# Nanobody recognition of an archaeal signal recognition particle protein

The target was the signal recognition particle 19 kDa protein from a Candidatus Bathyarchaeota archaeon.

Target sequence: MRKLEGKCIVWLAYFDASKTRKEGRRVPKKLAVEAPKLEEVIKAAEALNLNPKLKAEAKYPRAWWSKSGYIIVDKKETKNRTLAMLAEKILELRKKK

Starting nanobody, numbered sequentially along the chain: QVQLVESGGGLVQAGDSLTLSCAASGRTDSILITGWFRQHPGKEREFVASIFRSHGDTYYADSVKGRFTISRDDVKNMVYLQMNSLKPEDTAVYYCAARTLDYYGGTPKSEDYWGQGTQVTVSS

Modelled complex:
Amino acid sequence: MRKLEGKCIVWLAYFDASKTRKEGRRVPKKLAVEAPKLEEVIKAAEALNLNPKLKAEAKYPRAWWSKSGYIIVDKKETKNRTLAMLAEKILELRKKK
Amino acid sequence: QVQLVESGGGLVQAGDSLTLSCAASGRTDSILITGWFRQHPGKEREFVASIFRSHGDTYYADSVKGRFTISRDDVKNMVYLQMNSLKPEDTAVYYCAARTLDYYGGTPKSEDYWGQGTQVTVSS
């Protein structure tokens, strides 16, 4: 049986400061960033030990080298909390150096 | 920046096995994903396999699933491609590739680096 038990789907738009909530942003603007990259979400999830898995979009079944798609991560309590943790980590990573 | 050097290519018979190696040097701590691509004569490069550096999850093209295995040695900064049950259709130049993420003034930069390639020829 394959289900998303204890995991959640993470789209790049969730963190995009240039998008409204209708357009797909899921975190508050203060936690969002300009021009987020999938690589940033992967690195944030790795730092949080959320076991990220990169998935290509179905209609564009590119190799895992694609810069588009979504990420499946382990869920911490709720999806909203998990997204907030990821957003905060992305902000933290952008502040380094 | 990262440098990648492939080795292990050669001429083999159908049904044989072969192991390719990819040695990474430079700023290897910036690598997120390392993988293998191949290029058949007159065609564009196609994805073969990849592996995440931090947690080791792997991905494979359908054409090689069950026959090829990607693995890594974190201490040596090596990534390997074990190719079993080789077919003439596997004949190609095999390239090691890495995708990195670095920050410059808070700006994320993702770059792809490629090796020079190693020829694999599978005769019938």

All structures and binding effects described here were predicted by computation, not measured in a laboratory.

## 1. R53W

With R53W in CDR2, the nanobody was expected to be a stronger binder, and this candidate became the working design. Neither arginine nor tryptophan made steady contact with the target, so any benefit was presumably indirect. Elsewhere, binder H55 took over from S54 in hydrogen bonding to target E46, while binder A97 and Y103 gained packing against target W64 and E40, respectively. Binder R27 also no longer lay near the like charge of target K97.

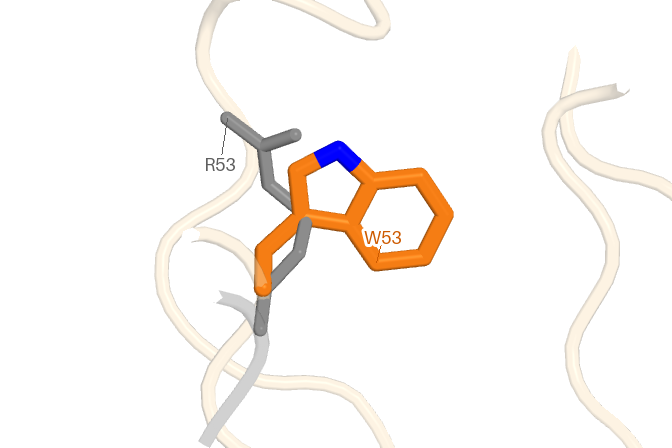
R53W with the old side chain in gray and the new in orange; target residues, blue in these close-ups, are too distant to appear. Only one of the repeated predictions is pictured each time, with dashes for its possible hydrogen bonds; a bond that most other predictions lack is treated as absent in the text.

## 2. F52L/S54K/H55S/D57N

The CDR2 substitutions F52L/S54K/H55S/D57N gave a candidate expected to be a stronger binder, and all four were carried into the working design. Binder F52 had packed against target I42, L54 and W65, whereas leucine lay against I42, E46 and P52. Binder K54 and S55 both hydrogen bonded to target E46 through their backbones, and the serine hydroxyl replaced histidine's bond to that residue.

Binder position 57 gave up its salt bridge to target K53, and hydrogen bonds from binder H55, Y59 and S110 to target P52, L54 and E39, respectively, disappeared. A closer fit around the glutamate may have outweighed these losses, although no single substitution could be credited.

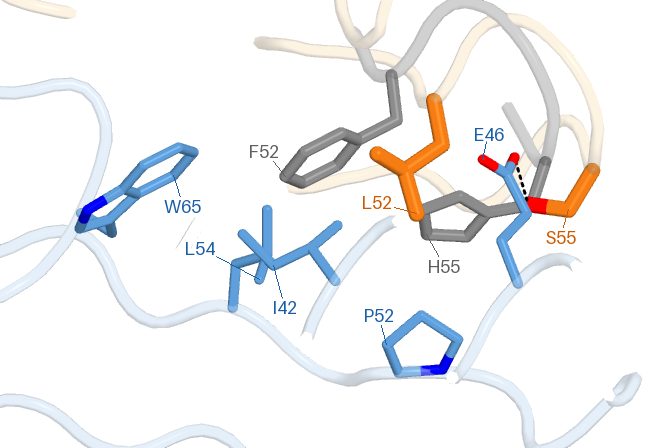
F52L and H55S with target I42, E46, P52, L54 and W65.

## 3. T34Y/A97V/A98L/Y103H

The candidate carrying T34Y/A97V/A98L/Y103H was expected to be a much weaker binder and was discarded. No reliable binding arrangement emerged. In the working design, binder T34 (CDR1), A97 and A98 (CDR3) lay against or just beside target W64, so enlarging them may have crowded it. Histidine might also have failed to reproduce the contacts of binder Y103 with target E40, L93 and R94.

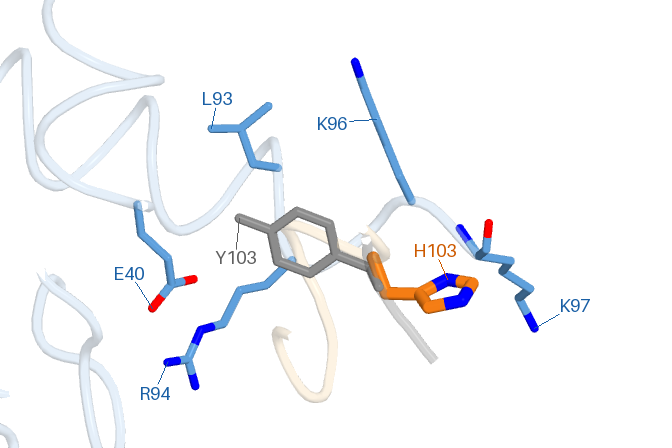
Y103H, overlaid on the working design's pose, with target E40, L93, R94, K96 and K97.

## 4. N57Y

N57Y was expected to make the nanobody a weaker binder, so asparagine stayed. This CDR2 residue had only grazed target N51 and P52, whereas tyrosine packed against target K53 and hydrogen bonded to target K55. However, binder S55 lost its hydrogen bonds to target E46, suggesting that the new contacts came at the expense of more valuable ones.

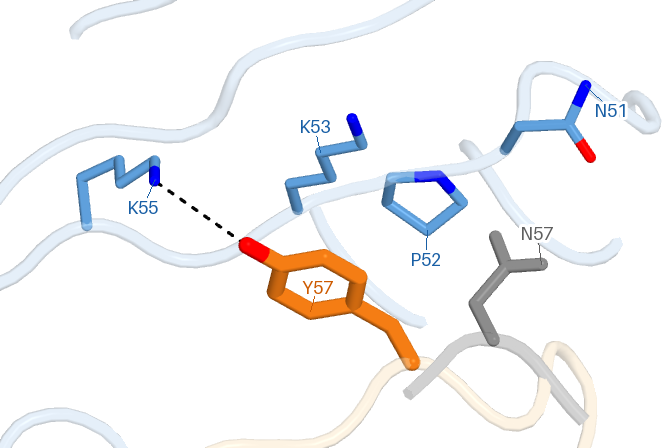
N57Y with target N51, P52, K53 and K55.

## 5. L32A/N57G/L101F/Y103F

Combining L32A/N57G/L101F/Y103F produced what was expected to be a far weaker binder, which was set aside. In CDR1, alanine lost the packing of binder L32 against target E39, I42 and K43. In CDR3, F103 still lay against target L93 and R94 but, lacking a hydroxyl, could not hydrogen bond to target E40. Binder F101 kept leucine's partners and added target K37, while binder G57 remained peripheral. The losses at 32 and 103 were plausible causes, though not separable here.

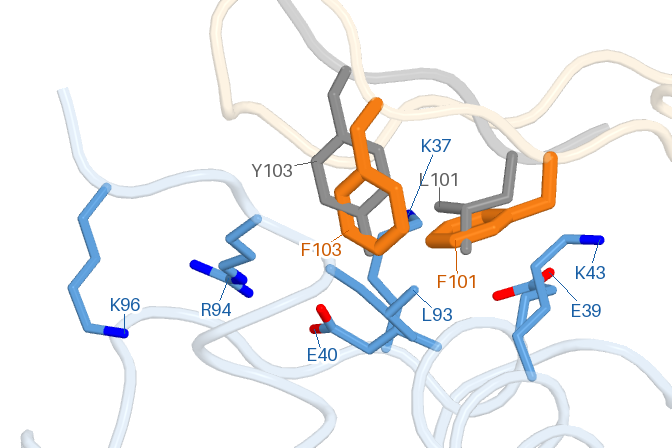
L101F and Y103F with target K37, E39, E40, K43, L93, R94 and K96.

## 6. I33Y/Y59F/A97E/A98F

A weaker binder was expected from I33Y/Y59F/A97E/A98F, and the working design was retained. The nanobody shifted on the target. Binder positions 33, 37, 50 and 97 all lost their packing against target W64, with Y33 now meeting target I42 and L54. Binder F59 reached target K55 and I72 but lacked tyrosine's hydrogen bond to the target P52 backbone, and binder F98 found no steady partner. The new contacts apparently did not compensate for dismantling the site around the tryptophan.

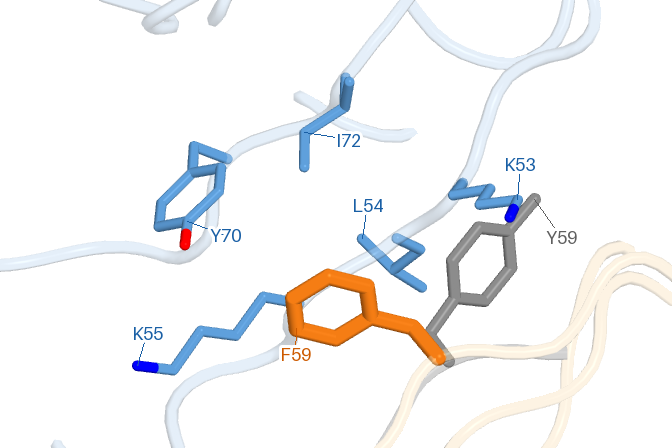
Y59F, with the earlier binder overlaid on the new pose, beside target K53, L54, K55, Y70 and I72.

## 7. N57T

The N57T candidate was expected to be a weaker binder and was not kept. Binder T57 brushed target P52 and K53, much as asparagine had brushed N51 and P52. These marginal contacts did not explain the result.

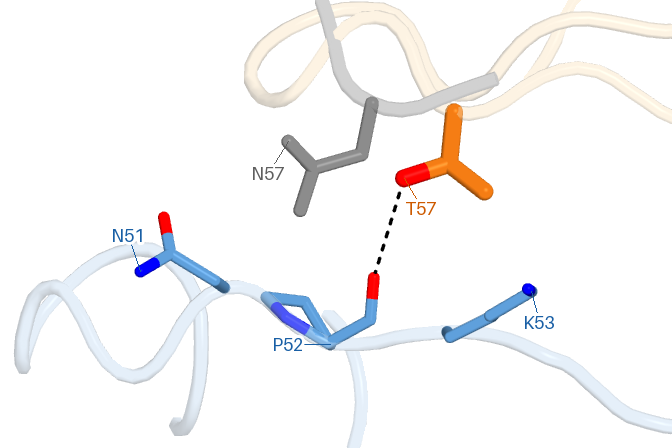
N57T with target N51, P52 and K53.

## 8. Y59V

After Y59V in CDR2, the nanobody was expected to be a weaker binder, and tyrosine was retained. Its ring had packed against target K53 and L54 while its hydroxyl bonded to the target P52 backbone. Valine only just reached L54, suggesting that this position benefited from a long side chain with a polar tip.

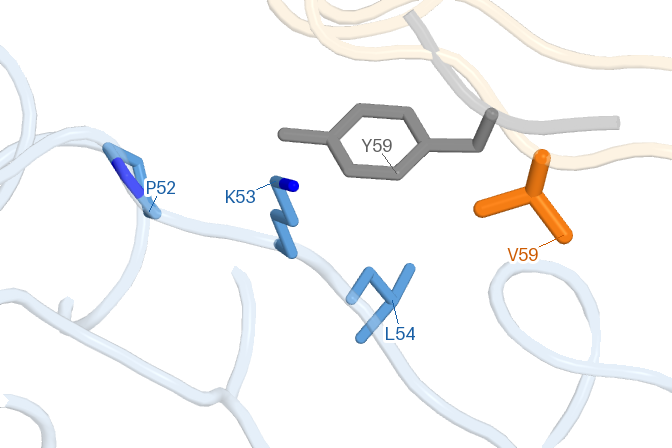
Y59V with target P52, K53 and L54.

## 9. L52V

L52V yielded a candidate expected to be a much weaker binder, so leucine remained. Valine still packed against target I42 and E46 but no longer against P52. Being shorter and branched closer to the backbone, it probably filled this largely nonpolar recess beneath CDR2 less well.

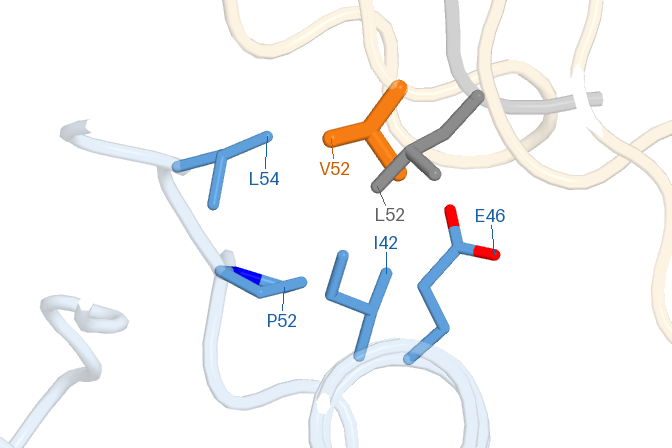
L52V with target I42, E46, P52 and L54.

## 10. I33M

With I33M in CDR1, the expectation was a weaker binder, and the substitution was dropped. Both side chains packed against target W64, and binder Y59 even gained a hydrogen bond to the target L54 backbone. The contacts offered no explanation, although methionine's greater flexibility might have carried a cost.

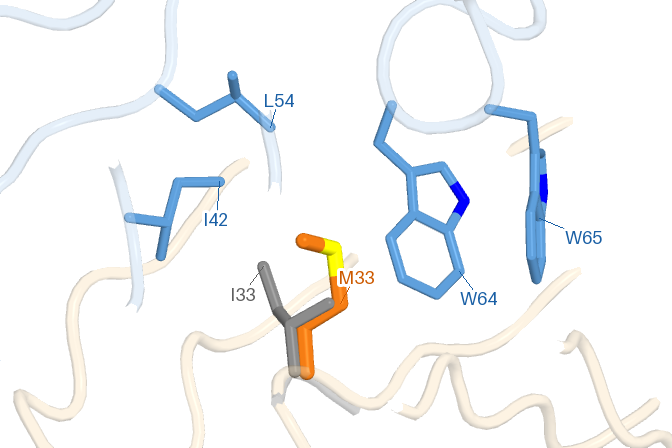
I33M with target I42, L54, W64 and W65.

## 11. L32K

The nanobody bearing L32K was expected to be a far weaker binder and was not taken forward. The complex could not be modelled with confidence. Binder L32 had rested against target E39, I42 and K43, and a positive charge beside that isoleucine and lysine was probably unwelcome despite the nearby glutamate. Together with the contacts lost by alanine, this pointed to a need for nonpolar bulk.

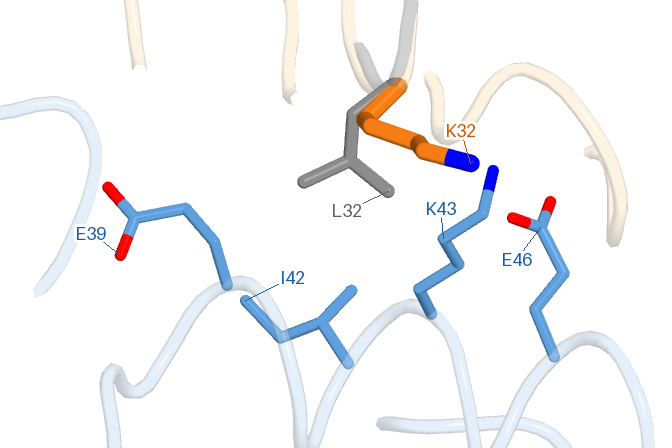
L32K, overlaid on the working design's pose, with target E39, I42, K43 and E46.

## 12. G106F

G106F in CDR3 was expected to give a weaker binder, and glycine was kept. It had lain loosely beside target R94 and K96, whereas phenylalanine packed against R94 and K95, and binder S110 gained a hydrogen bond to target E39. These additions did not account for the outcome; the loop may have depended on glycine's backbone freedom.

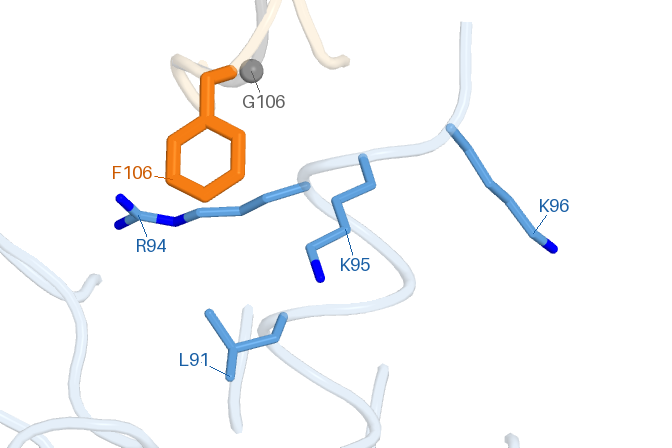
G106F with target L91, R94, K95 and K96.

## 13. S55G

The substitution S55G left a candidate expected to be a weaker binder, which was passed over. Binder S55 had packed against target E46 and hydrogen bonded to it through both backbone and side chain. Glycine kept only a glancing contact, supporting the inference that a well-placed hydroxyl helped secure CDR2 to this glutamate.

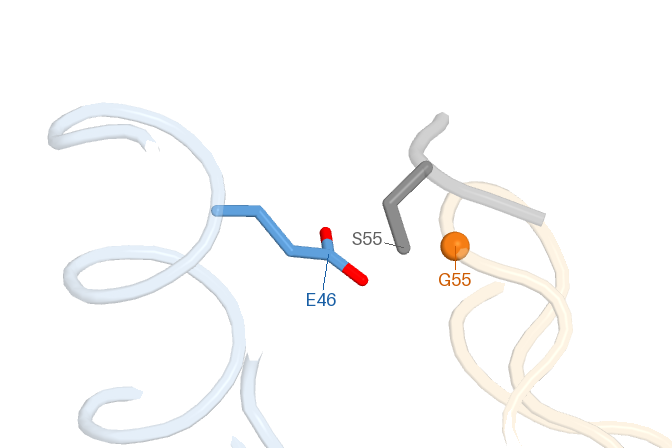
S55G with target E46.

## 14. R99S

A much weaker binder was expected when R99S was introduced into CDR3, so arginine stayed. It had formed a salt bridge with target E39 and packed against both E39 and W64. Serine made no steady contact, presumably because it had neither the reach nor the charge to engage them.

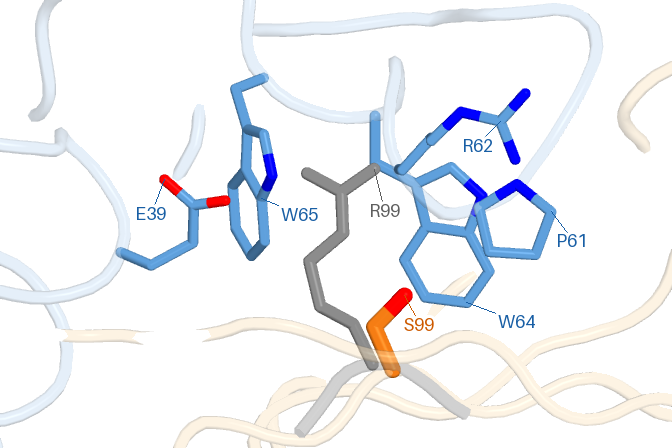
R99S with target E39, P61, R62, W64 and W65.

## 15. P108E

P108E in CDR3 was expected to make the nanobody a far weaker binder and was rejected. No dependable pose was found. Binder P108 had nestled against target K37, E40 and R94. Although two of these were basic, glutamate may have been repelled by E40, and it removed a ring that probably stiffened the loop.

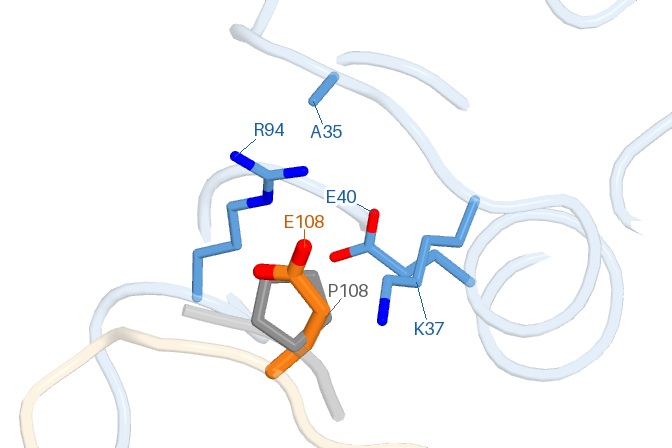
P108E with target A35, K37, E40 and R94.

## 16. L52P/N57L/L101F/S110N

The combination L52P/N57L/L101F/S110N was expected to be a much weaker binder, leaving the working design unchanged. The nanobody moved on the target, proline at binder position 52 made no steady contact, and binder S55 exchanged its bonds to target E46 for one to the target P52 backbone. Binder L57 packed against target K55, binder F101 kept leucine's partners, and binder N110 hydrogen bonded to target E39. Disruption of CDR2 was a likely contributor, consistent with L52V.

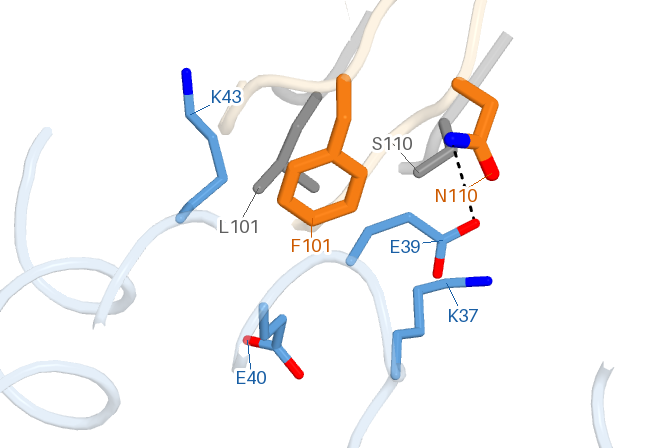
L101F and S110N with target K37, E39, E40 and K43.

## 17. Y103E

For Y103E, the expected result was a far weaker binder, and tyrosine was retained. Its placement on the target could not be established. Binder Y103 had hydrogen bonded to target E40 while packing against E40, L93 and R94. Glutamate removed the aromatic surface and probably brought like charges together. The histidine and phenylalanine candidates were also consistent with a need for both ring and hydroxyl, though each carried other substitutions.

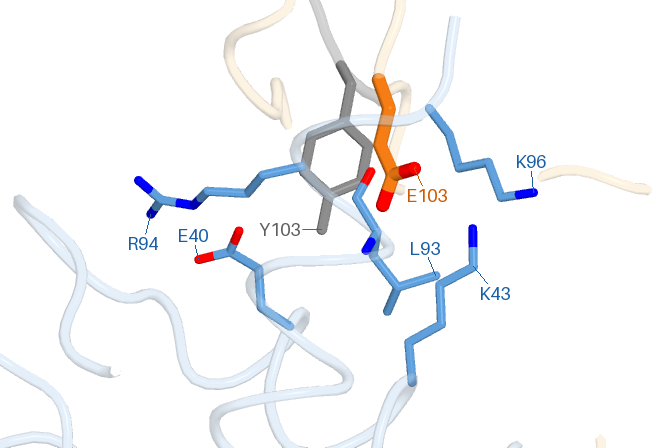
Y103E with target E40, K43, L93, R94 and K96.

## 18. G56D/N57Q/R99Y/G106P

With G56D/N57Q/R99Y/G106P, the candidate was expected to be a much weaker binder and was not adopted. Binder Y99 packed against target E39, W64 and W65, but offered E39 only a hydrogen bond in place of the salt bridge. Binder G56 had bordered target E46; aspartate there made no steady contact, and binder S55 lost its bonds to that glutamate. Binder Q57 packed against target K53, and binder P106 skimmed target R94. Weakened pairing with both glutamates may have been responsible.

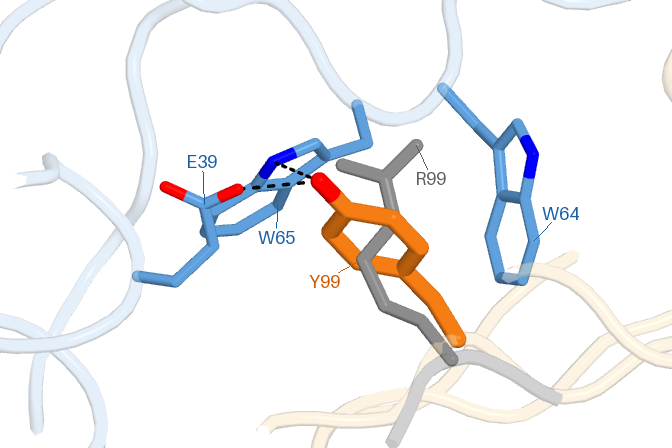
R99Y with target E39, W64 and W65.

## The resulting design and the target's preferences

The best design was candidate 2, carrying F52L/R53W/S54K/H55S/D57N. Its interface was modelled with confidence, and it was expected to be a far stronger binder than the starting nanobody.

Final sequence: QVQLVESGGGLVQAGDSLTLSCAASGRTDSILITGWFRQHPGKEREFVASILWKSGNTYYADSVKGRFTISRDDVKNMVYLQMNSLKPEDTAVYYCAARTLDYYGGTPKSEDYWGQGTQVTVSS

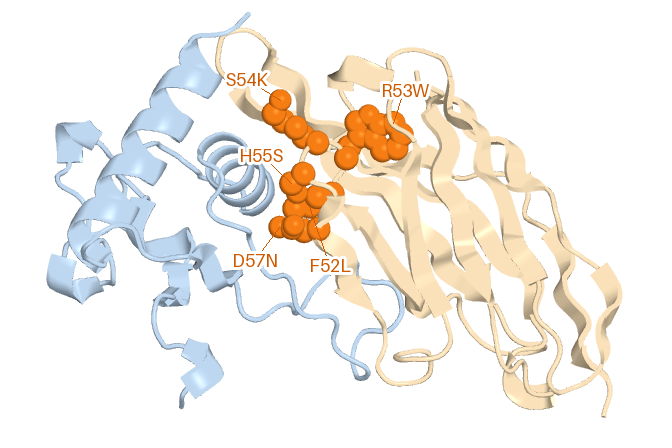
The final complex, with the target in pale blue, the binder in pale orange and side chains that differ from the start as orange spheres.

The predictions favored a binder that met three target glutamates with complementary groups: a salt bridge from R99 to E39, a hydrogen bond from Y103 to E40, and hydrogen bonds from the K54–S55 backbone and S55 hydroxyl to E46. Around these, they favored close packing, with binder leucines at 32 and 52 against target I42, Y59 along target P52–L54, and Y103 and P108 against target R94. Binder L101 covered target E39, E40 and K43, while binder I33, F37, S50, A97 and R99 surrounded target W64.

The predictions disfavored lysine at binder position 32, glutamate at 103 or 108, and shorter side chains at 52, 55, 59 or 99. Combinations that added bulk around target W64 also fared poorly. At the margins, binder N57 and G106 were preferred to larger residues that made additional contacts, so preserving the central polar bonds and their snug surroundings appeared to matter more than extending the interface.